The target is hydroxypyruvate isomerase from Puniceispirillum, or possibly one domain of it.

Target sequence: MKAVYIFMASLWLVIMPHHVSASNLDAVTKAQLQTTMITFLEEAADEAGAFGVIERDTGVRVAVFPGAIHPRIIPYGTDYFLCIEMFDAAGKKYEADFLVRNGTNGWMVVDVMMNQRDLLRKAIANSGS

Starting nanobody, numbered sequentially along the chain: QVQLQESGGGLVQAGGSLRLSCAASGSIDDVALMGWYRQAPGKQREFVAISAVDKTLYAGSVKGRFTISRDNAKNTVYLQMNSLEPEDTAVYYCNVAQDWDMYWGQGTQVTVSA

Modelled complex:
Amino acid sequence: MKAVYIFMASLWLVIMPHHVSASNLDAVTKAQLQTTMITFLEEAADEAGAFGVIERDTGVRVAVFPGAIHPRIIPYGTDYFLCIEMFDAAGKKYEADFLVRNGTNGWMVVDVMMNQRDLLRKAIANSGS
Amino acid sequence: QVQLQESGGGLVQAGGSLRLSCAASGSIDDVALMGWYRQAPGKQREFVAISAVDKTLYAGSVKGRFTISRDNAKNTVYLQMNSLEPEDTAVYYCNVAQDWDMYWGQGTQVTVSA
Repeated sequence: MKAVYIFMASLWLVIMPHHVSASNLDAVTKAQLQTTMITFLEEAADEAGAFGVIERDTGVRVAVFPGAIHPRIIPYGTDYFLCIEMFDAAGKKYEADFLVRNGTNGWMVVDVMMNQRDLLRKAIANSGS
Repeated sequence: QVQLQESGGGLVQAGGSLRLSCAASGSIDDVALMGWYRQAPGKQREFVAISAVDKTLYAGSVKGRFTISRDNAKNTVYLQMNSLEPEDTAVYYCNVAQDWDMYWGQGTQVTVSA
């Protein structure tokens, strides 16, 4: 039991900014961020509900559809990352991470990272927030 | 822990309507994402509709025919399905996404006959 507490406390300290910062957001801000991402998805989708992504390895444009929308909200400076899964027609999973910023005209999506979770982890580790 | 219970599935002729319900038990955040997904035999699970607090998102294939609504006081999400087509035949799953977790129901079968 003590080892589990110490291990969890150490893990908590390593990832604390992510979990603690996300759990400290009030409900209004969480709703605004989620609404901003969902509005972007609605406006960017074609008639079939698909999004076009360009695969980095091949340069090929692939149609993807929303899968599970993960409720994780990760602070990045004054911005926030919101994360979802997407899938192509063959069932290949794409991890989509949306950077959301409170700009001059309100919250907006200012960057989309597809299948770049290693880069996301590096960005979070370097932000100090 | 959250548990989800779907109801309202069944057999209906093309052009008909069904209303699905999903009651969530346990602690649900006011800003939880609640939604409906479906899986036809031999196909991938696909998104149908998602409700955030003040915004909805629909799959293109169901837009205009399906309407998601939620009752936060009852922790319940609904899917009104109109103008059903045989291609809507699938198991429909309720989903709640909050914090670091996603919860799925057991599914309810919807079958649309020609």

All structures and effects on binding described here are computed, not measured.

The first step is A97G in the binder's CDR3, where Ala97 packs against Pro71 in a target loop. Carrying A97G, the binder is predicted to interact with the target more strongly than the starting design does. Glycine only grazes Pro71, while binder Gly60 gains a backbone hydrogen bond with target Ala48. Losing the methyl group may let CDR3 settle more comfortably. This design becomes the template for the next substitution.

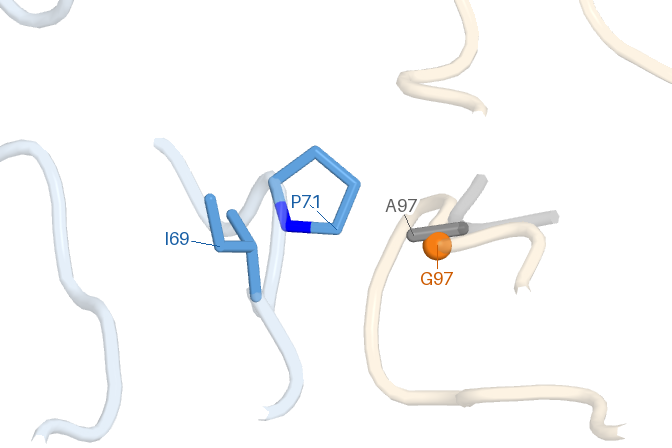
A97G beside target Ile69 and Pro71, with the old side chain in gray, the new one in orange and target residues in blue. Dashes in these pictures mark polar contacts in a single prediction; the text follows the consensus of the predictions, so the two can differ.

V53L lengthens a CDR2 side chain that rests on Ala31 in a target helix. From what the model says, V53L likely diminishes binding sharply. No reliable pose emerges, so there are no new contacts to interpret, though the space against the helix may be too tight for leucine. Val53 stays.

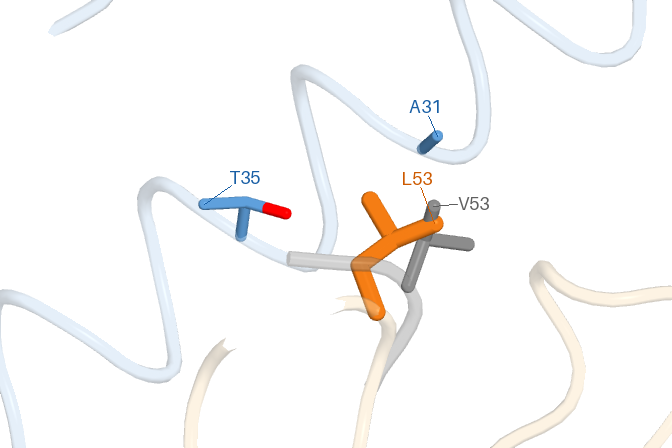
V53L with target Ala31 and Thr35.

Q98F puts an aromatic ring in CDR3, where Gln98 only brushes target Pro71. Compared with the template, Q98F is predicted to reduce affinity. The phenylalanine makes just a glancing contact with target His70, so it probably adds greasy surface without burying it. The template keeps Gln98.

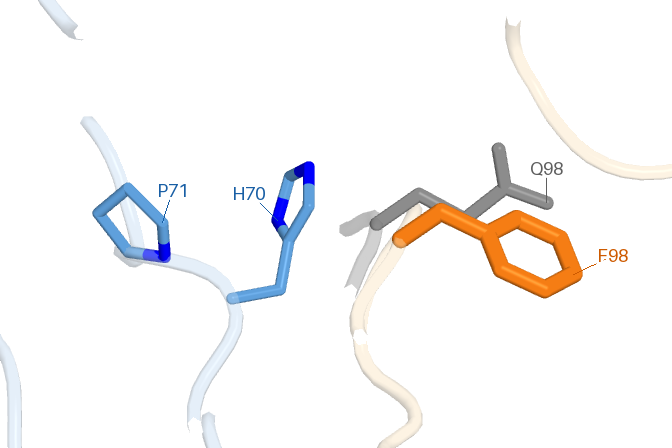
Q98F with target His70 and Pro71.

W100D replaces a CDR3 tryptophan that packs against target Arg72 with a small acidic residue. With W100D, the binder's predicted interaction is far stronger than the template's. Asp100 itself only lightly touches target Ser21 and Arg72. Elsewhere, binder Leu33 and Leu57 gain packing on target His70 and Ile38, respectively, and the backbone of binder Asp99 hydrogen-bonds to His70. Binder Tyr37 loses its hold on target Gly67, and the Gly60 bond disappears. A negative charge plausibly suits the neighborhood of Arg72, and shedding the large ring may let the binder seat better. W100D joins A97G in the template.

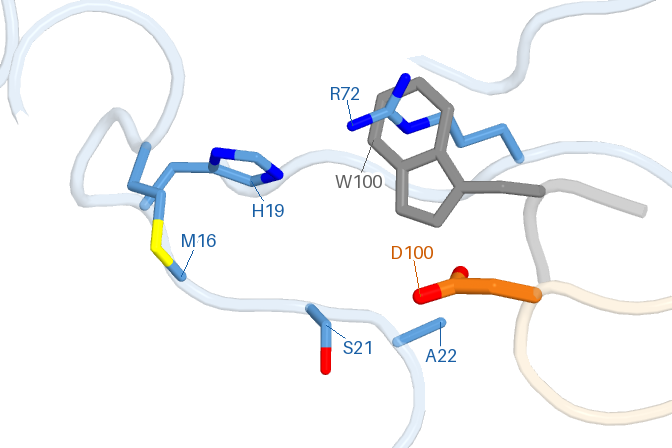
W100D with target Met16, His19, Ser21, Ala22 and Arg72.

A32T alters a CDR1 residue with no lasting target contact. According to the model, A32T likely weakens binding. Threonine makes no steady contact either, and neighboring binder Val31 loses its backbone hydrogen bond to target Gln34. The effect seems indirect, perhaps because a branched side chain disturbs the shape of CDR1. Ala32 is retained.

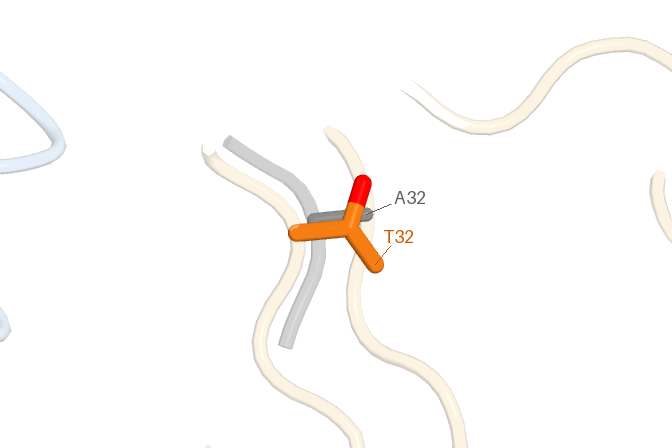
A32T, with no target residue near enough to be drawn.

L57V shortens a CDR2 side chain that lies against Ile38 and Glu42 on the target helix. Relative to the template, L57V is predicted to cut affinity substantially. Valine still reaches both residues, and binder Lys63 even gains a salt bridge with Glu42. However, binder Lys55 stops packing on Ile38, and the bond from binder Val31 to target Gln34 is lost. Leucine's extra reach may be what keeps the binder properly seated along the helix. Leu57 stays.

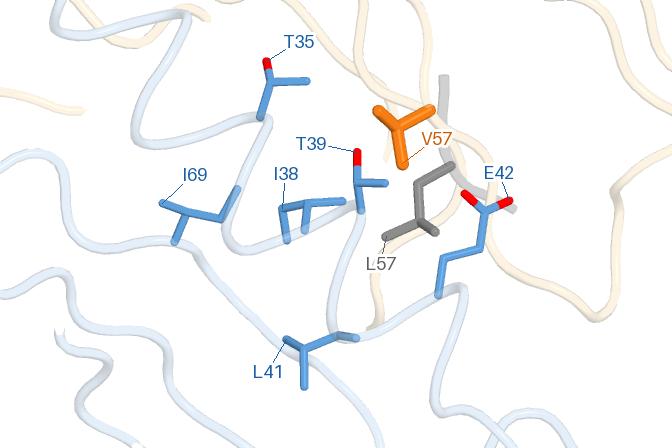
L57V with target Thr35, Ile38, Thr39, Leu41, Glu42 and Ile69.

K55M removes the charge from a CDR2 lysine that packs along target Ile38 and Thr39 and forms a salt bridge with Glu42. Carrying K55M, the binder forms a much weaker modelled interaction than the template does. Methionine packs on all three residues but cannot pair with the carboxylate. Other contacts reshuffle: binder Tyr37, for example, moves its hydrogen bond from the backbone of target Ile69 to that of Gly67. The missing charge pair is the likely cost, and the substitution is dropped.

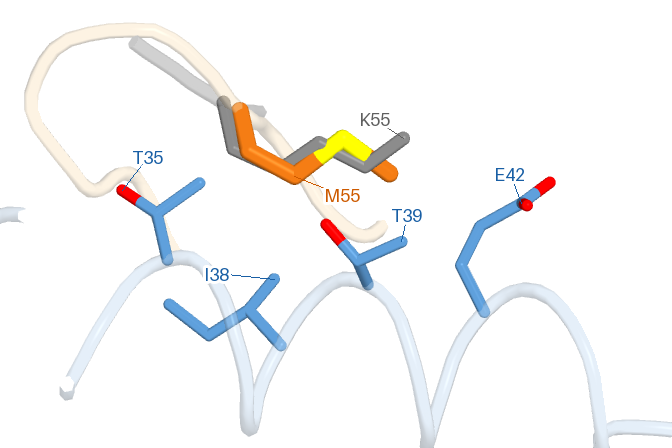
K55M with target Thr35, Ile38, Thr39 and Glu42, the old binder laid onto the new pose.

Q98L returns to Gln98 in CDR3, which in the current template skims target His70. The model suggests that Q98L diminishes binding. Leucine gets no better purchase on His70. The binder picks up some packing on target Ile38, Pro66 and Gly67, but its Val31 loses contacts with target Ala27 and Gln34, and its Leu33 leaves His70. Together with Q98F, this suggests that a largely exposed position is better left polar. Gln98 stays.

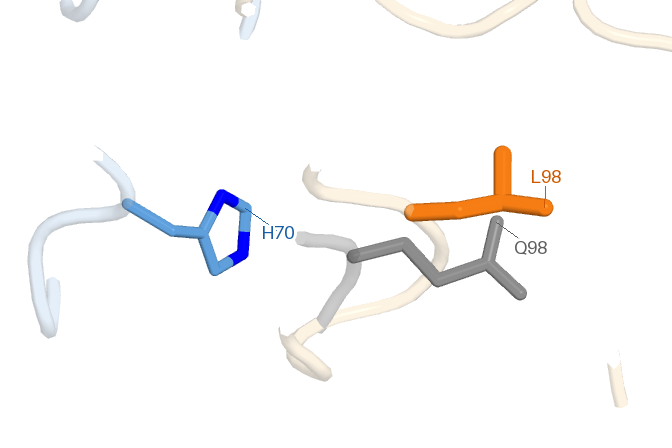
Q98L with target His70.

D100F puts an aromatic ring in place of binder Asp100, which sits in light contact with target Ser21 and Arg72. Compared with the template, D100F is predicted to lower affinity steeply. Phenylalanine merely grazes target Ala22 and His70. As with the original tryptophan, a bulky uncharged ring appears to be a poor match for this site. The template is unchanged.

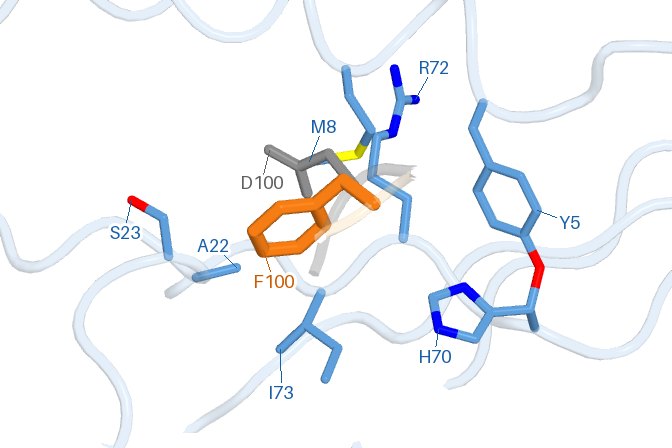
D100F with target Tyr5, Met8, Ala22, Ser23, His70, Arg72 and Ile73.

D100N keeps the size of that aspartate, next to target Ser21 and Arg72, but takes away its charge. With D100N, the computed interaction is weaker than the template's. Asparagine makes faint contacts with target Ala22, His70, Arg72 and Ile73. The drop is smaller than with phenylalanine, which suggests that being small and polar helps and that the negative charge adds more, perhaps through attraction to Arg72. Asp100 is kept.

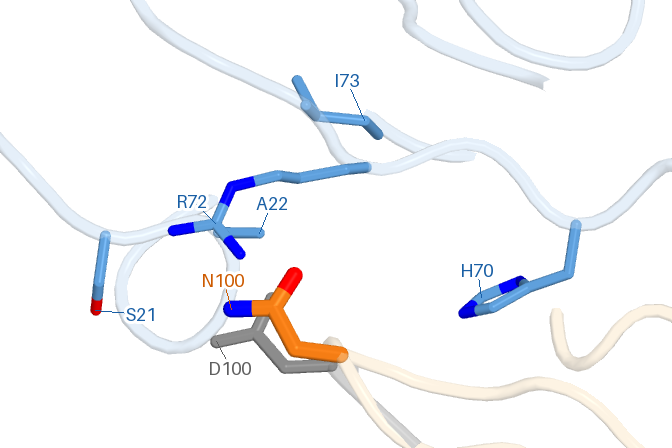
D100N with target Ser21, Ala22, His70, Arg72 and Ile73.

A52L enlarges a CDR2 residue that just reaches target Ile38. From what the model says, A52L likely diminishes binding by a wide margin. Leucine packs against target Gln34, Thr35 and Ile38, and some contacts appear elsewhere. Yet binder Val53 comes off Ala31, Lys55 comes off Ile38, and Val31 loses its bond to Gln34. The larger side chain probably acts as a wedge, gaining contacts at its neighbors' expense. Ala52 remains.

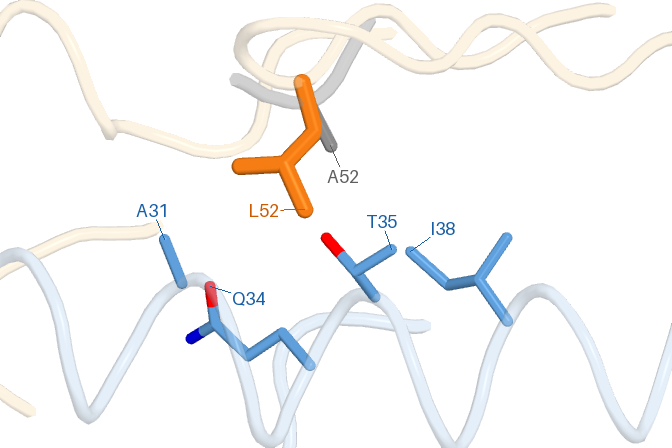
A52L with target Ala31, Gln34, Thr35 and Ile38.

V31F changes a CDR1 valine that packs on target Ala27, Lys30 and Ala31 and hydrogen-bonds to Gln34 through its backbone. Against the template, V31F is expected to reduce affinity. Phenylalanine keeps only the Ala27 contact, and the pose shifts, rearranging how binder Leu33, Tyr37 and Phe47 meet the target between Gly67 and Pro71. The ring seems too large for the shallow helical surface that valine fits. Val31 stays.

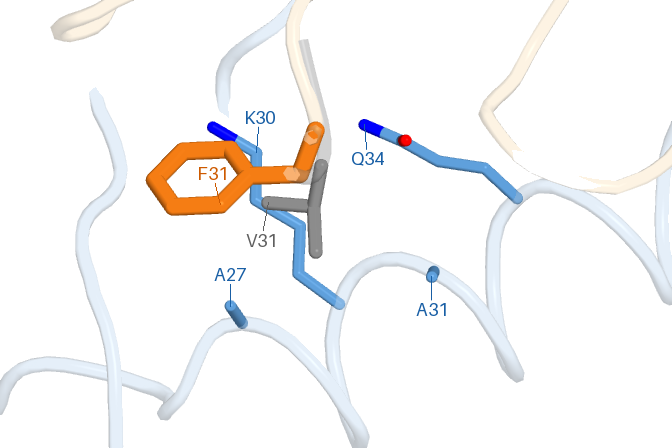
V31F with target Ala27, Lys30, Ala31 and Gln34.

K55L places a branched hydrophobic residue where binder Lys55 lies across target Ile38 and Thr39 and pairs with Glu42. Carrying K55L, the binder is predicted to interact far more weakly than the template. The model finds no dependable pose, so contacts cannot show why. Like methionine, though, leucine offers Glu42 no positive charge, which points again to the salt bridge. Lys55 is retained.

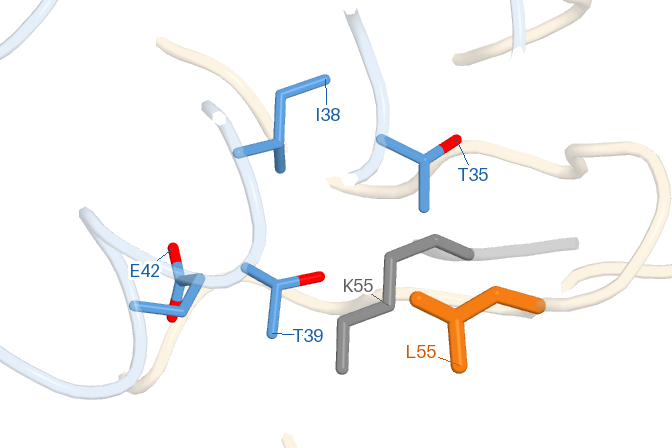
K55L with target Thr35, Ile38, Thr39 and Glu42.

N95Y introduces a tyrosine at the base of CDR3, where Asn95 has no consistent target contact. The model indicates that N95Y likely enhances binding. Tyr95 hydrogen-bonds to the backbone of target Ile69, and the pose shifts. Binder Tyr37 regains its hydrogen bond and packing with target Gly67, and binder Leu33 moves from His70 to Pro71, while the Val31 bond to Gln34 and the Leu57 contact with Ile38 are lost. Tyrosine probably helps by carrying a hydroxyl to a backbone group that asparagine cannot reach. N95Y enters the template.

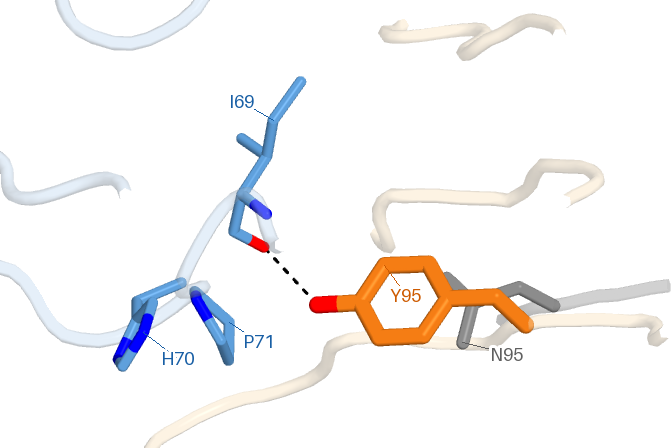
N95Y with target Ile69, His70 and Pro71.

A52F puts a ring at binder Ala52 in CDR2, now in slight contact with target Gln34 and Ile38. Compared with the template, A52F is predicted to reduce affinity greatly. Phenylalanine packs on target Gln34, Ile38 and Ile69, but the binder adopts a different pose. As with leucine, the likely reason is too little room between CDR2 and the helix. The substitution is not kept.

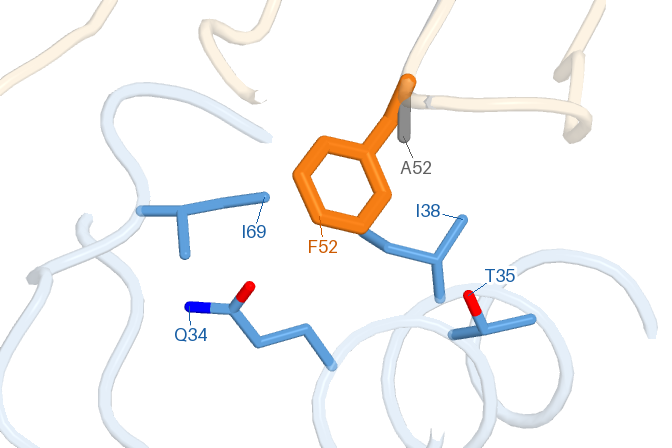
A52F with target Gln34, Thr35, Ile38 and Ile69, the old binder laid onto the new pose.

The best design overall combines N95Y, A97G and W100D, all in CDR3. It is predicted to bind far better than the starting nanobody, and its interface is modelled with confidence.

Final sequence: QVQLQESGGGLVQAGGSLRLSCAASGSIDDVALMGWYRQAPGKQREFVAISAVDKTLYAGSVKGRFTISRDNAKNTVYLQMNSLEPEDTAVYYCYVGQDDDMYWGQGTQVTVSA

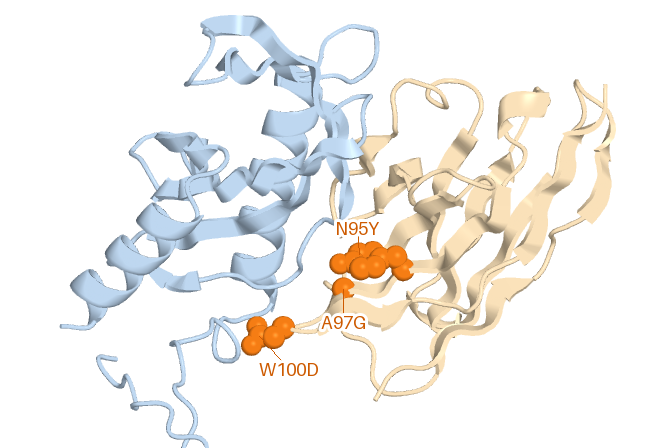
The whole final complex, with the target in pale blue, the binder in pale orange and side chains that differ from the start as orange spheres.

The predictions favor a binder that grips two parts of this target. The first is the helical face from Ala27 to Glu42, which calls for closely fitted side chains. On the binder, that means compact valines at 31 and 53, alanine at 52, leucine at 57 against target Leu41 and Glu42, and lysine at 55 to cross Ile38 and Thr39 and pair with Glu42.

The second is the target strand and loop from Pro66 to Arg72, which offers both packing and backbone hydrogen bonds. Binder Tyr37 and Tyr95 bond to that backbone, while Leu33, Phe47, Ile50 and Met102 supply hydrophobic contact. In CDR3, the predictions favor glycine at 97, polar glutamine at 98 and a small acidic residue at 100 beside target Arg72. Binder Asp99, never varied here, forms a salt bridge with target Lys30 and a backbone bond with Arg72.

The changes to avoid, according to the model, are added bulk at binder positions 31, 32, 52 and 53, a shorter side chain at 57, loss of charge at 55 or 100, and large hydrophobic residues at 98 or 100. Extra packing by one residue is not predicted to help when it displaces the contacts around it.